Researcher: The target is a HIT domain-containing protein from Ogataea, with this sequence: MSFRYVFAKYLKDPQSCPGLLFEDENVLIIEDMYPKSLVHYLIIPKENTSKTPQEAFKDEQFIAKIQKYVDKASEMVLSKWSASYETPISKQNIIVCCHSVPSLANLHIHVMTDDLCSNRLKNKKHYNSFATPFAIKWTEFPLAADDPRHSPEHCNLLLKGDLIHNGINYRSSFRRLRQELDRKRDTIVTNRKRRAAQDEESGRKKANTLTSPPH

The starting nanobody is: QVQLVETGGGLVQAGGSLRLSCVASGGTSSIFSIGWFRQAPGKERDFVAGIASSTGVTYYQDSVKGRFTISRDNAKNTVYLQMNSLKPEDTAVYYCKATNLIGRNNSRRIDVWGRGTLVTVSS

Predicted structure:
């Protein structure tokens, strides 16, 4: 069985998933093995597992059923970020999306921070799969019948478009874009270390105060 | 702020051809897709053909594939629908529609419609 079907293994045996974060009768929520942002989770529904996002999310009852897990995973992403980094973010910095032409077979929803600066983001295709309409945002479902993202030809051409980041057109130069993403990543990670050290110091002082002898 | 004007409708015999034009004006740079719909008497408005603005990819409802061709002229901000081998079932008011994606991460869809042009195919 090829890597294309890796989620089928996790659906059959959730405890075999190395990054399992949550499981119930309806979904798995896992860490993405190859995160493209600093925090990147997946929701894998246990229903409609072989359908495309366009097919599965025509069903408004299914959208409503999954919505609570989108909310849950979004809060989990925010909590992970707040524990890890000093740079503040909000729900507006969370991308919730499906790829219009997924590379993996089983239905899954990306829930991730919008930084796209992970060192696992390695090429133009990775970047454009999240930074263009190739990523169908959760709030866009169900797609209208005339939406060009029903066409795999259109969607695959989106991946080949110019690299645009913060209004700057990098054309096809992923190297130049990666340098900017690395600068962004280094800034966020440097703040993480400083905040984590401050939190450890505060926790240590609070613990010492609480354990002061009752005299 | 996008405005759409359809032209080219009329009466044509079955087996004939007709070319519709949709001229877009106003803020056209944000258009995500543009296309044609049709509404026969007593029926809902149905998708016919579309073209994605960024990629130029065309797509069609199955019932018109091979007979209808959508194309565009960006210099004139015009989208065309060439209709060949027309059938009485093609009789409808034809509408041009432009879709913009706006808001944070292009999460909102705004549709703009033209006023329509009548196509009548006689048997």

Modeller: Every structure and binding outcome here is a computed prediction, not a measurement.

Researcher: What happens with L101H and S107P in the binder's CDR3?

Modeller: Leu101 and Ser107 only graze the target around Glu140. The mutant is a better predicted binder, so both mutations stay. In a shifted pose, His101 lies against target Asp146, Asp147 and Pro148, while Pro107 has no stable partner and binder Phe32 loses contacts. The new packing may help, but neither mutation is tested alone.

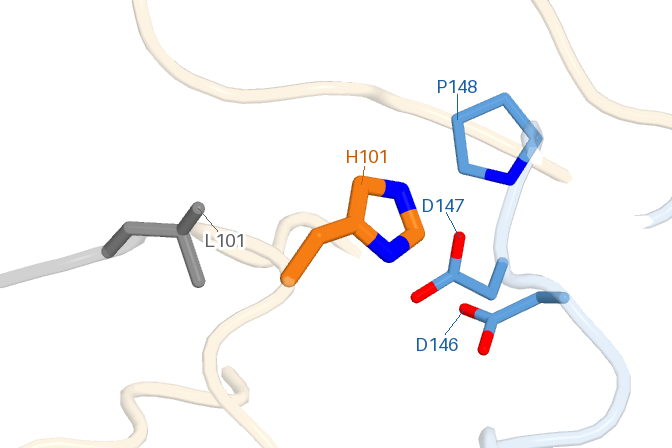
L101H, with the old side chain in gray overlaid on the new pose, the new one in orange, and target Asp146, Asp147 and Pro148 in blue. Throughout, dashed lines are the polar contacts of just the one model drawn; the text goes by what most predictions agree on, which may be fewer bonds.

Researcher: And A52M, I102L and G103A?

Modeller: Ala52 in CDR2 sits against target Pro148 and His154; the two CDR3 residues skim target Glu140. Predicted binding is greatly reduced. Leu102 and Ala103 gain contacts, but the pose moves and binder Thr55 loses its hydrogen bond to target His154. Methionine may be too bulky for alanine's place.

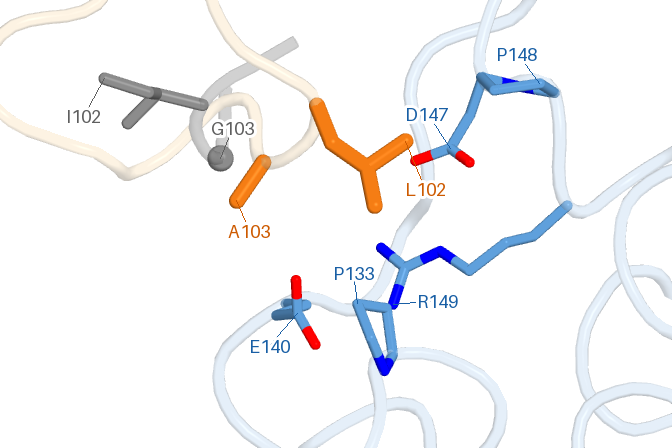
I102L and G103A near target Pro133, Glu140 and Arg149.

Researcher: What about T55H and V57Y in CDR2?

Modeller: Both positions face a target helix, where Thr55 hydrogen-bonds to His154 and touches Leu157, and Val57 meets Glu153 and His154. This is a much poorer predicted binder than the best design so far. No reliable pose emerges, so crowding by the two rings is only a guess.

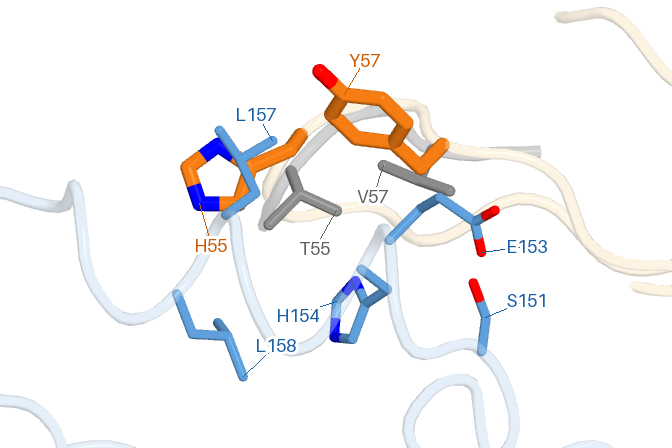
T55H and V57Y beside target Glu153, His154 and Leu157.

Researcher: How do Y59R, G103N and N105I fare?

Modeller: Tyr59 in CDR2 hydrogen-bonds to the backbone of target Asp146 and covers Asp146 through Pro148. Binder Gly103 makes little contact, and Asn105 none that lasts. Predicted binding is reduced. Arg59 bonds to the backbone of target Ala145 instead, Asn103 and Ile105 find no partner, and binder His101 loses its packing. Arginine probably replaces the flat ring poorly, despite the acidic neighbourhood.

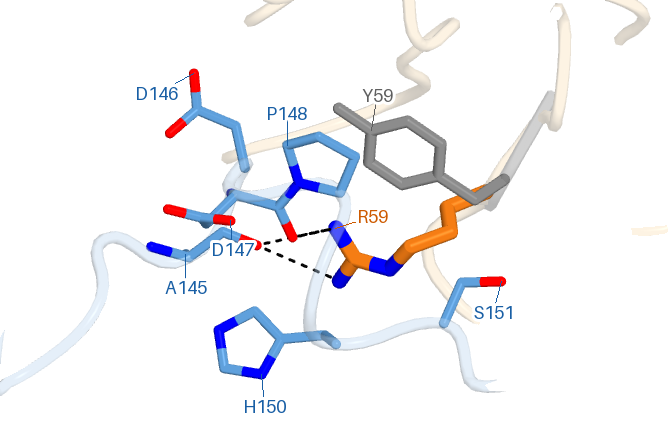
Y59R with target Ala145, Asp146, Pro148, His150 and Ser151.

Researcher: What do T55V, K97S and G103Q do?

Modeller: Thr55 bonds to target His154, Lys97 in CDR3 forms a salt bridge with target Asp146, and Gly103 is peripheral. The result is a far poorer predicted binder, with no dependable pose. Removing both a hydroxyl and a positive charge plausibly costs two polar anchors.

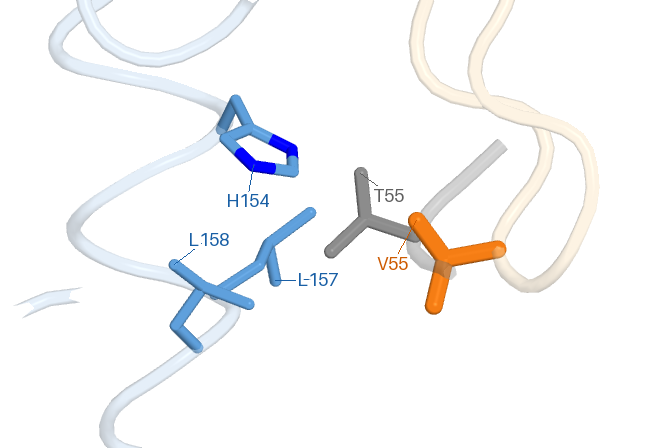
T55V laid onto the earlier pose, near target His154, Leu157 and Leu158.

Researcher: And S54G with Y59S?

Modeller: Ser54 in CDR2 brushes target His154 and Leu158, while Tyr59 lies along the target's Asp146 loop. Predicted binding is sharply reduced. The binder cannot be placed with confidence, but serine is probably too short to supply tyrosine's packing or hydrogen bond.

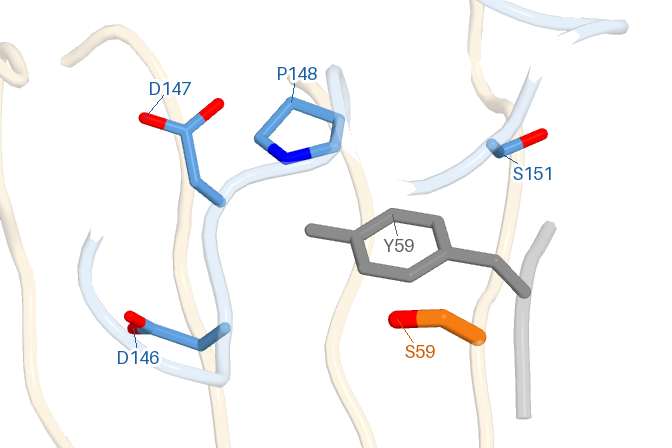
Y59S near target Asp146, Asp147 and Pro148.

Researcher: What about R104K, N105Y and N106H in CDR3?

Modeller: Arg104 rests on target Pro142, and neither asparagine has a lasting contact. Predicted binding is improved, making this the best design so far. The pose shifts: Tyr105 meets target Ile95 and Asp114, His106 hydrogen-bonds to the backbone of target Gln92 and Ile94, and Lys104 makes only light contact. Binder Phe32 regains its packing as His101 loses its own. The rings seem to engage an additional patch, though the three mutations share the credit.

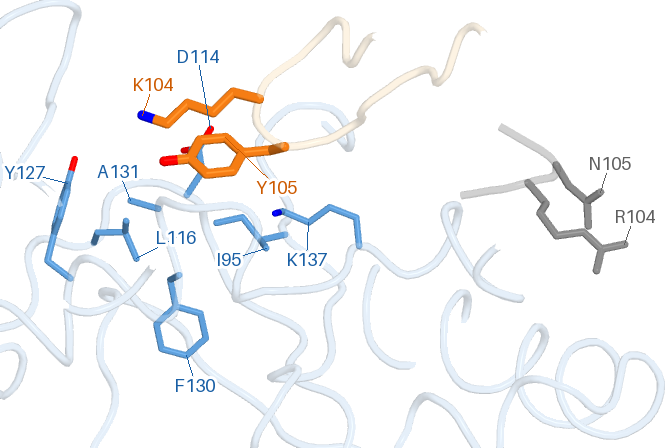
R104K and N105Y with target Ile95, Asp114, Tyr127 and Lys137.

Researcher: How about Y59F, H101A and K104P?

Modeller: Tyr59 bonds to the backbone of target Asp146, His101 now bonds to target Glu140, and Lys104 grazes target Tyr127, Ala131 and Lys137. This mutant is a much poorer predicted binder. Phe59 keeps the packing without the hydrogen bond, Ala101 and Pro104 make no stable contact, and binder Phe32 and Tyr105 lose some packing. The missing hydroxyl could be responsible, as could proline constraining the loop.

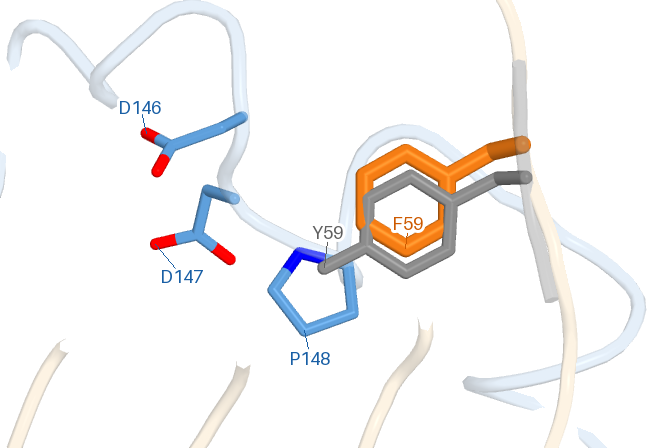
Y59F beside target Asp146, Asp147 and Pro148.

Researcher: What comes of F32L, V57I and H106F?

Modeller: Phe32 in CDR1 lies against target Pro133, Pro148 and Arg149. Val57 touches the target's His154 helix, and His106 bonds to target backbone. Predicted binding is strongly reduced. Ile57 adds contact with target Leu157, but Leu32 disengages and Phe106 cannot make histidine's side-chain hydrogen bonds. Those losses probably outweigh the gain.

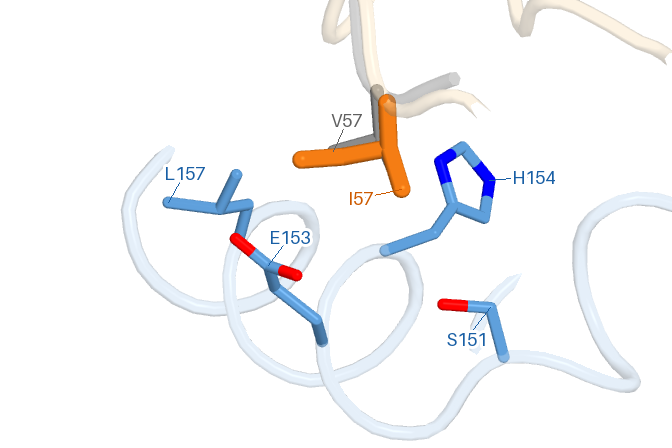
V57I with target Glu153, His154 and Leu157.

Researcher: And Y59Q with T99F?

Modeller: Tyr59 covers the target's Asp146 loop, which Thr99 in CDR3 only just reaches. The pair gives a far poorer predicted binder, without a trustworthy pose. Losing the ring at 59 may hurt, or adding one at 99 may crowd target Asp146.

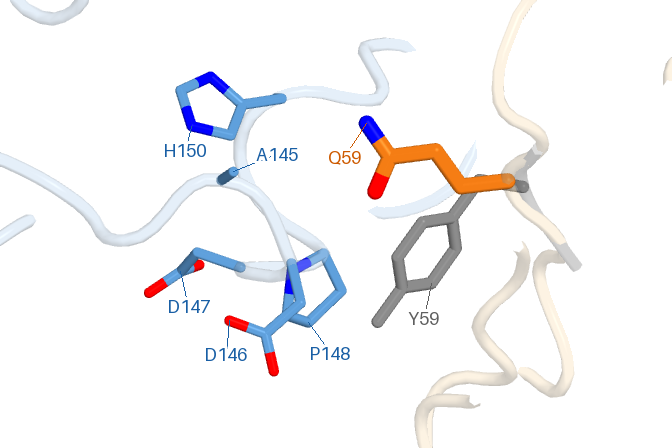
Y59Q laid onto the earlier pose, near target Asp146, Asp147 and Pro148.

Researcher: What do S54V and P107A change?

Modeller: Ser54 skims the target's His154 helix, and Pro107 now rests on target Lys137 and Glu140. Predicted binding is reduced. Neither replacement holds a contact, and binder Lys97 loses packing against target Asp146, although binder Arg109 gains a salt bridge there. Proline may provide both contact surface and a useful loop shape.

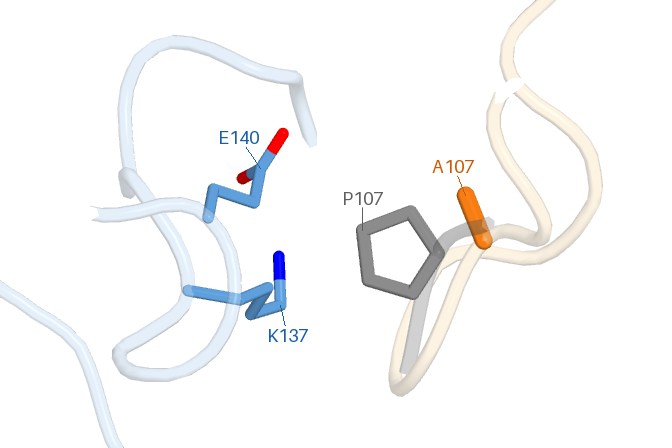
P107A near target Lys137 and Glu140.

Researcher: How do F32R and H106N compare?

Modeller: Phe32 sits on target Pro133, Pro148 and Arg149, and His106 bonds to target Gln92 and Ile94. Predicted binding is essentially unchanged, so neither mutation is kept. In a shifted pose, Arg32 forms a salt bridge with target Glu140 but approaches the like-charged target Arg149. Binder Tyr105, Asn106 and Pro107 lose contacts, while His101 returns to target Asp146. Gains and losses appear to cancel.

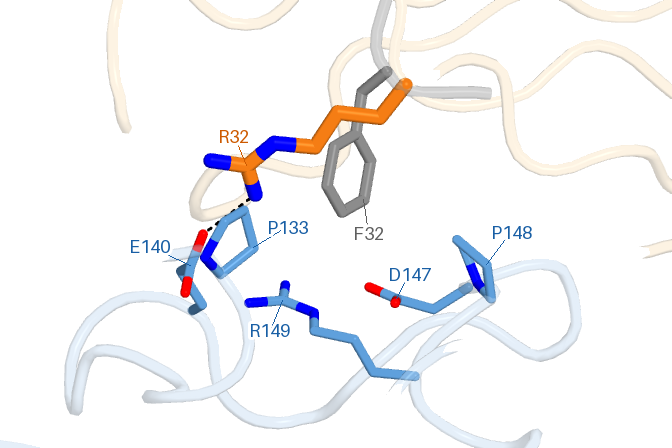
F32R with target Pro133, Glu140 and Arg149.

Researcher: What about A52S, Y105I and P107S?

Modeller: Ala52 touches target Pro148 and His154, Tyr105 target Ile95 and Asp114, and Pro107 target Lys137 and Glu140. This is a much poorer predicted binder. Ser52 retains only Pro148, and both new CDR3 residues lose their hold. Thinner packing at several sites is the likely cause.

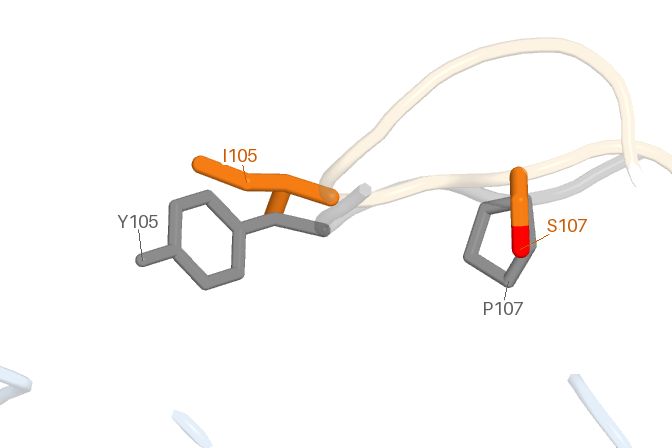
Y105I and P107S, with no target residue close enough to draw.

Researcher: And A52L with K97R?

Modeller: Ala52 fits against target Pro148 and His154, and Lys97 pairs with target Asp146. Predicted binding is heavily reduced, and the pose is too uncertain to read. Arginine keeps the charge, so size or shape at either position is a plausible problem.

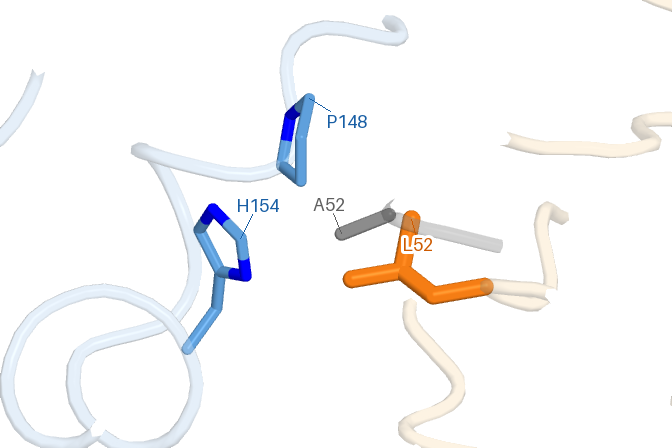
A52L beside target Pro148 and His154.

Researcher: What happens with N100L and H101L in CDR3?

Modeller: Asn100 has no stable target contact, and His101 hydrogen-bonds to target Glu140. The mutant is a better predicted binder, and both mutations are kept. Leu100 also lacks a partner, while the restored Leu101 merely brushes target Glu140 and Arg149. Binder Arg109 gains a salt bridge to target Asp146, but poorer mutants gain that too, so the contacts do not explain the improvement.

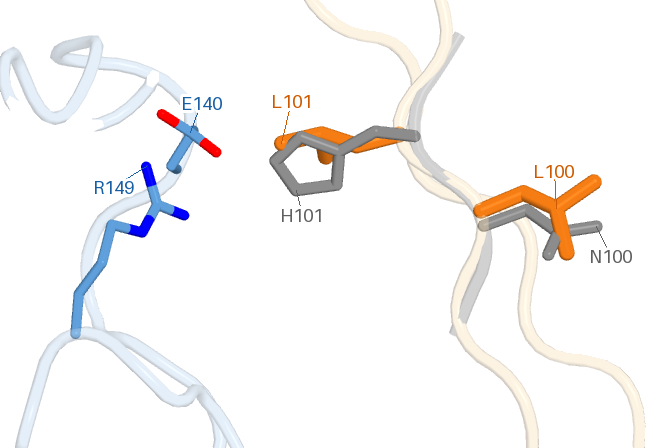
H101L and N100L with target Glu140 and Arg149.

Researcher: Which design is best overall?

Modeller: That last mutant, a far better predicted binder than the start. It carries N100L, R104K, N105Y, N106H and S107P: QVQLVETGGGLVQAGGSLRLSCVASGGTSSIFSIGWFRQAPGKERDFVAGIASSTGVTYYQDSVKGRFTISRDNAKNTVYLQMNSLKPEDTAVYYCKATLLIGKYHPRRIDVWGRGTLVTVSS

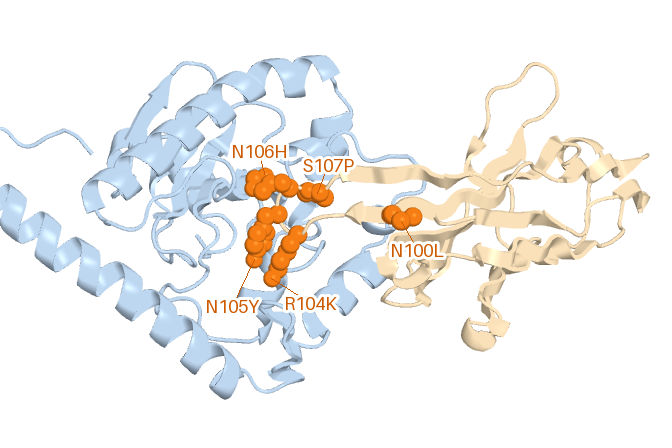
The final complex, with the target pale blue, the binder pale orange and side chains that differ from the start as orange spheres.

Researcher: What does this target want from a binder?

Modeller: The predictions favor surrounding the target's acidic Asp146 loop with positive charges and rings. Binder Lys97 and Arg109 supply salt bridges, framework Phe37 and Phe47 add packing, and Tyr59 offers both a ring and a hydrogen-bonding hydroxyl. Binder Phe32 covers target Pro133, Pro148 and Arg149, although arginine is tolerated there alongside H106N.

Against the target's His154 helix, they favor compact side chains: small Ala52, hydrogen-bonding Thr55 and nonpolar Val57. In CDR3, they favor aromatic Tyr105 against target Ile95, His106 bonding to target backbone, and rigid Pro107 against target Lys137 and Glu140. Binder Lys104 also hydrogen-bonds to target Tyr127 in the final model.

They argue against bulk at binder positions 52, 55 and 57, replacing Tyr59 or Lys97, and stripping the rings from positions 105 and 107. Since every mutant combines mutations, these preferences for individual positions remain inferences.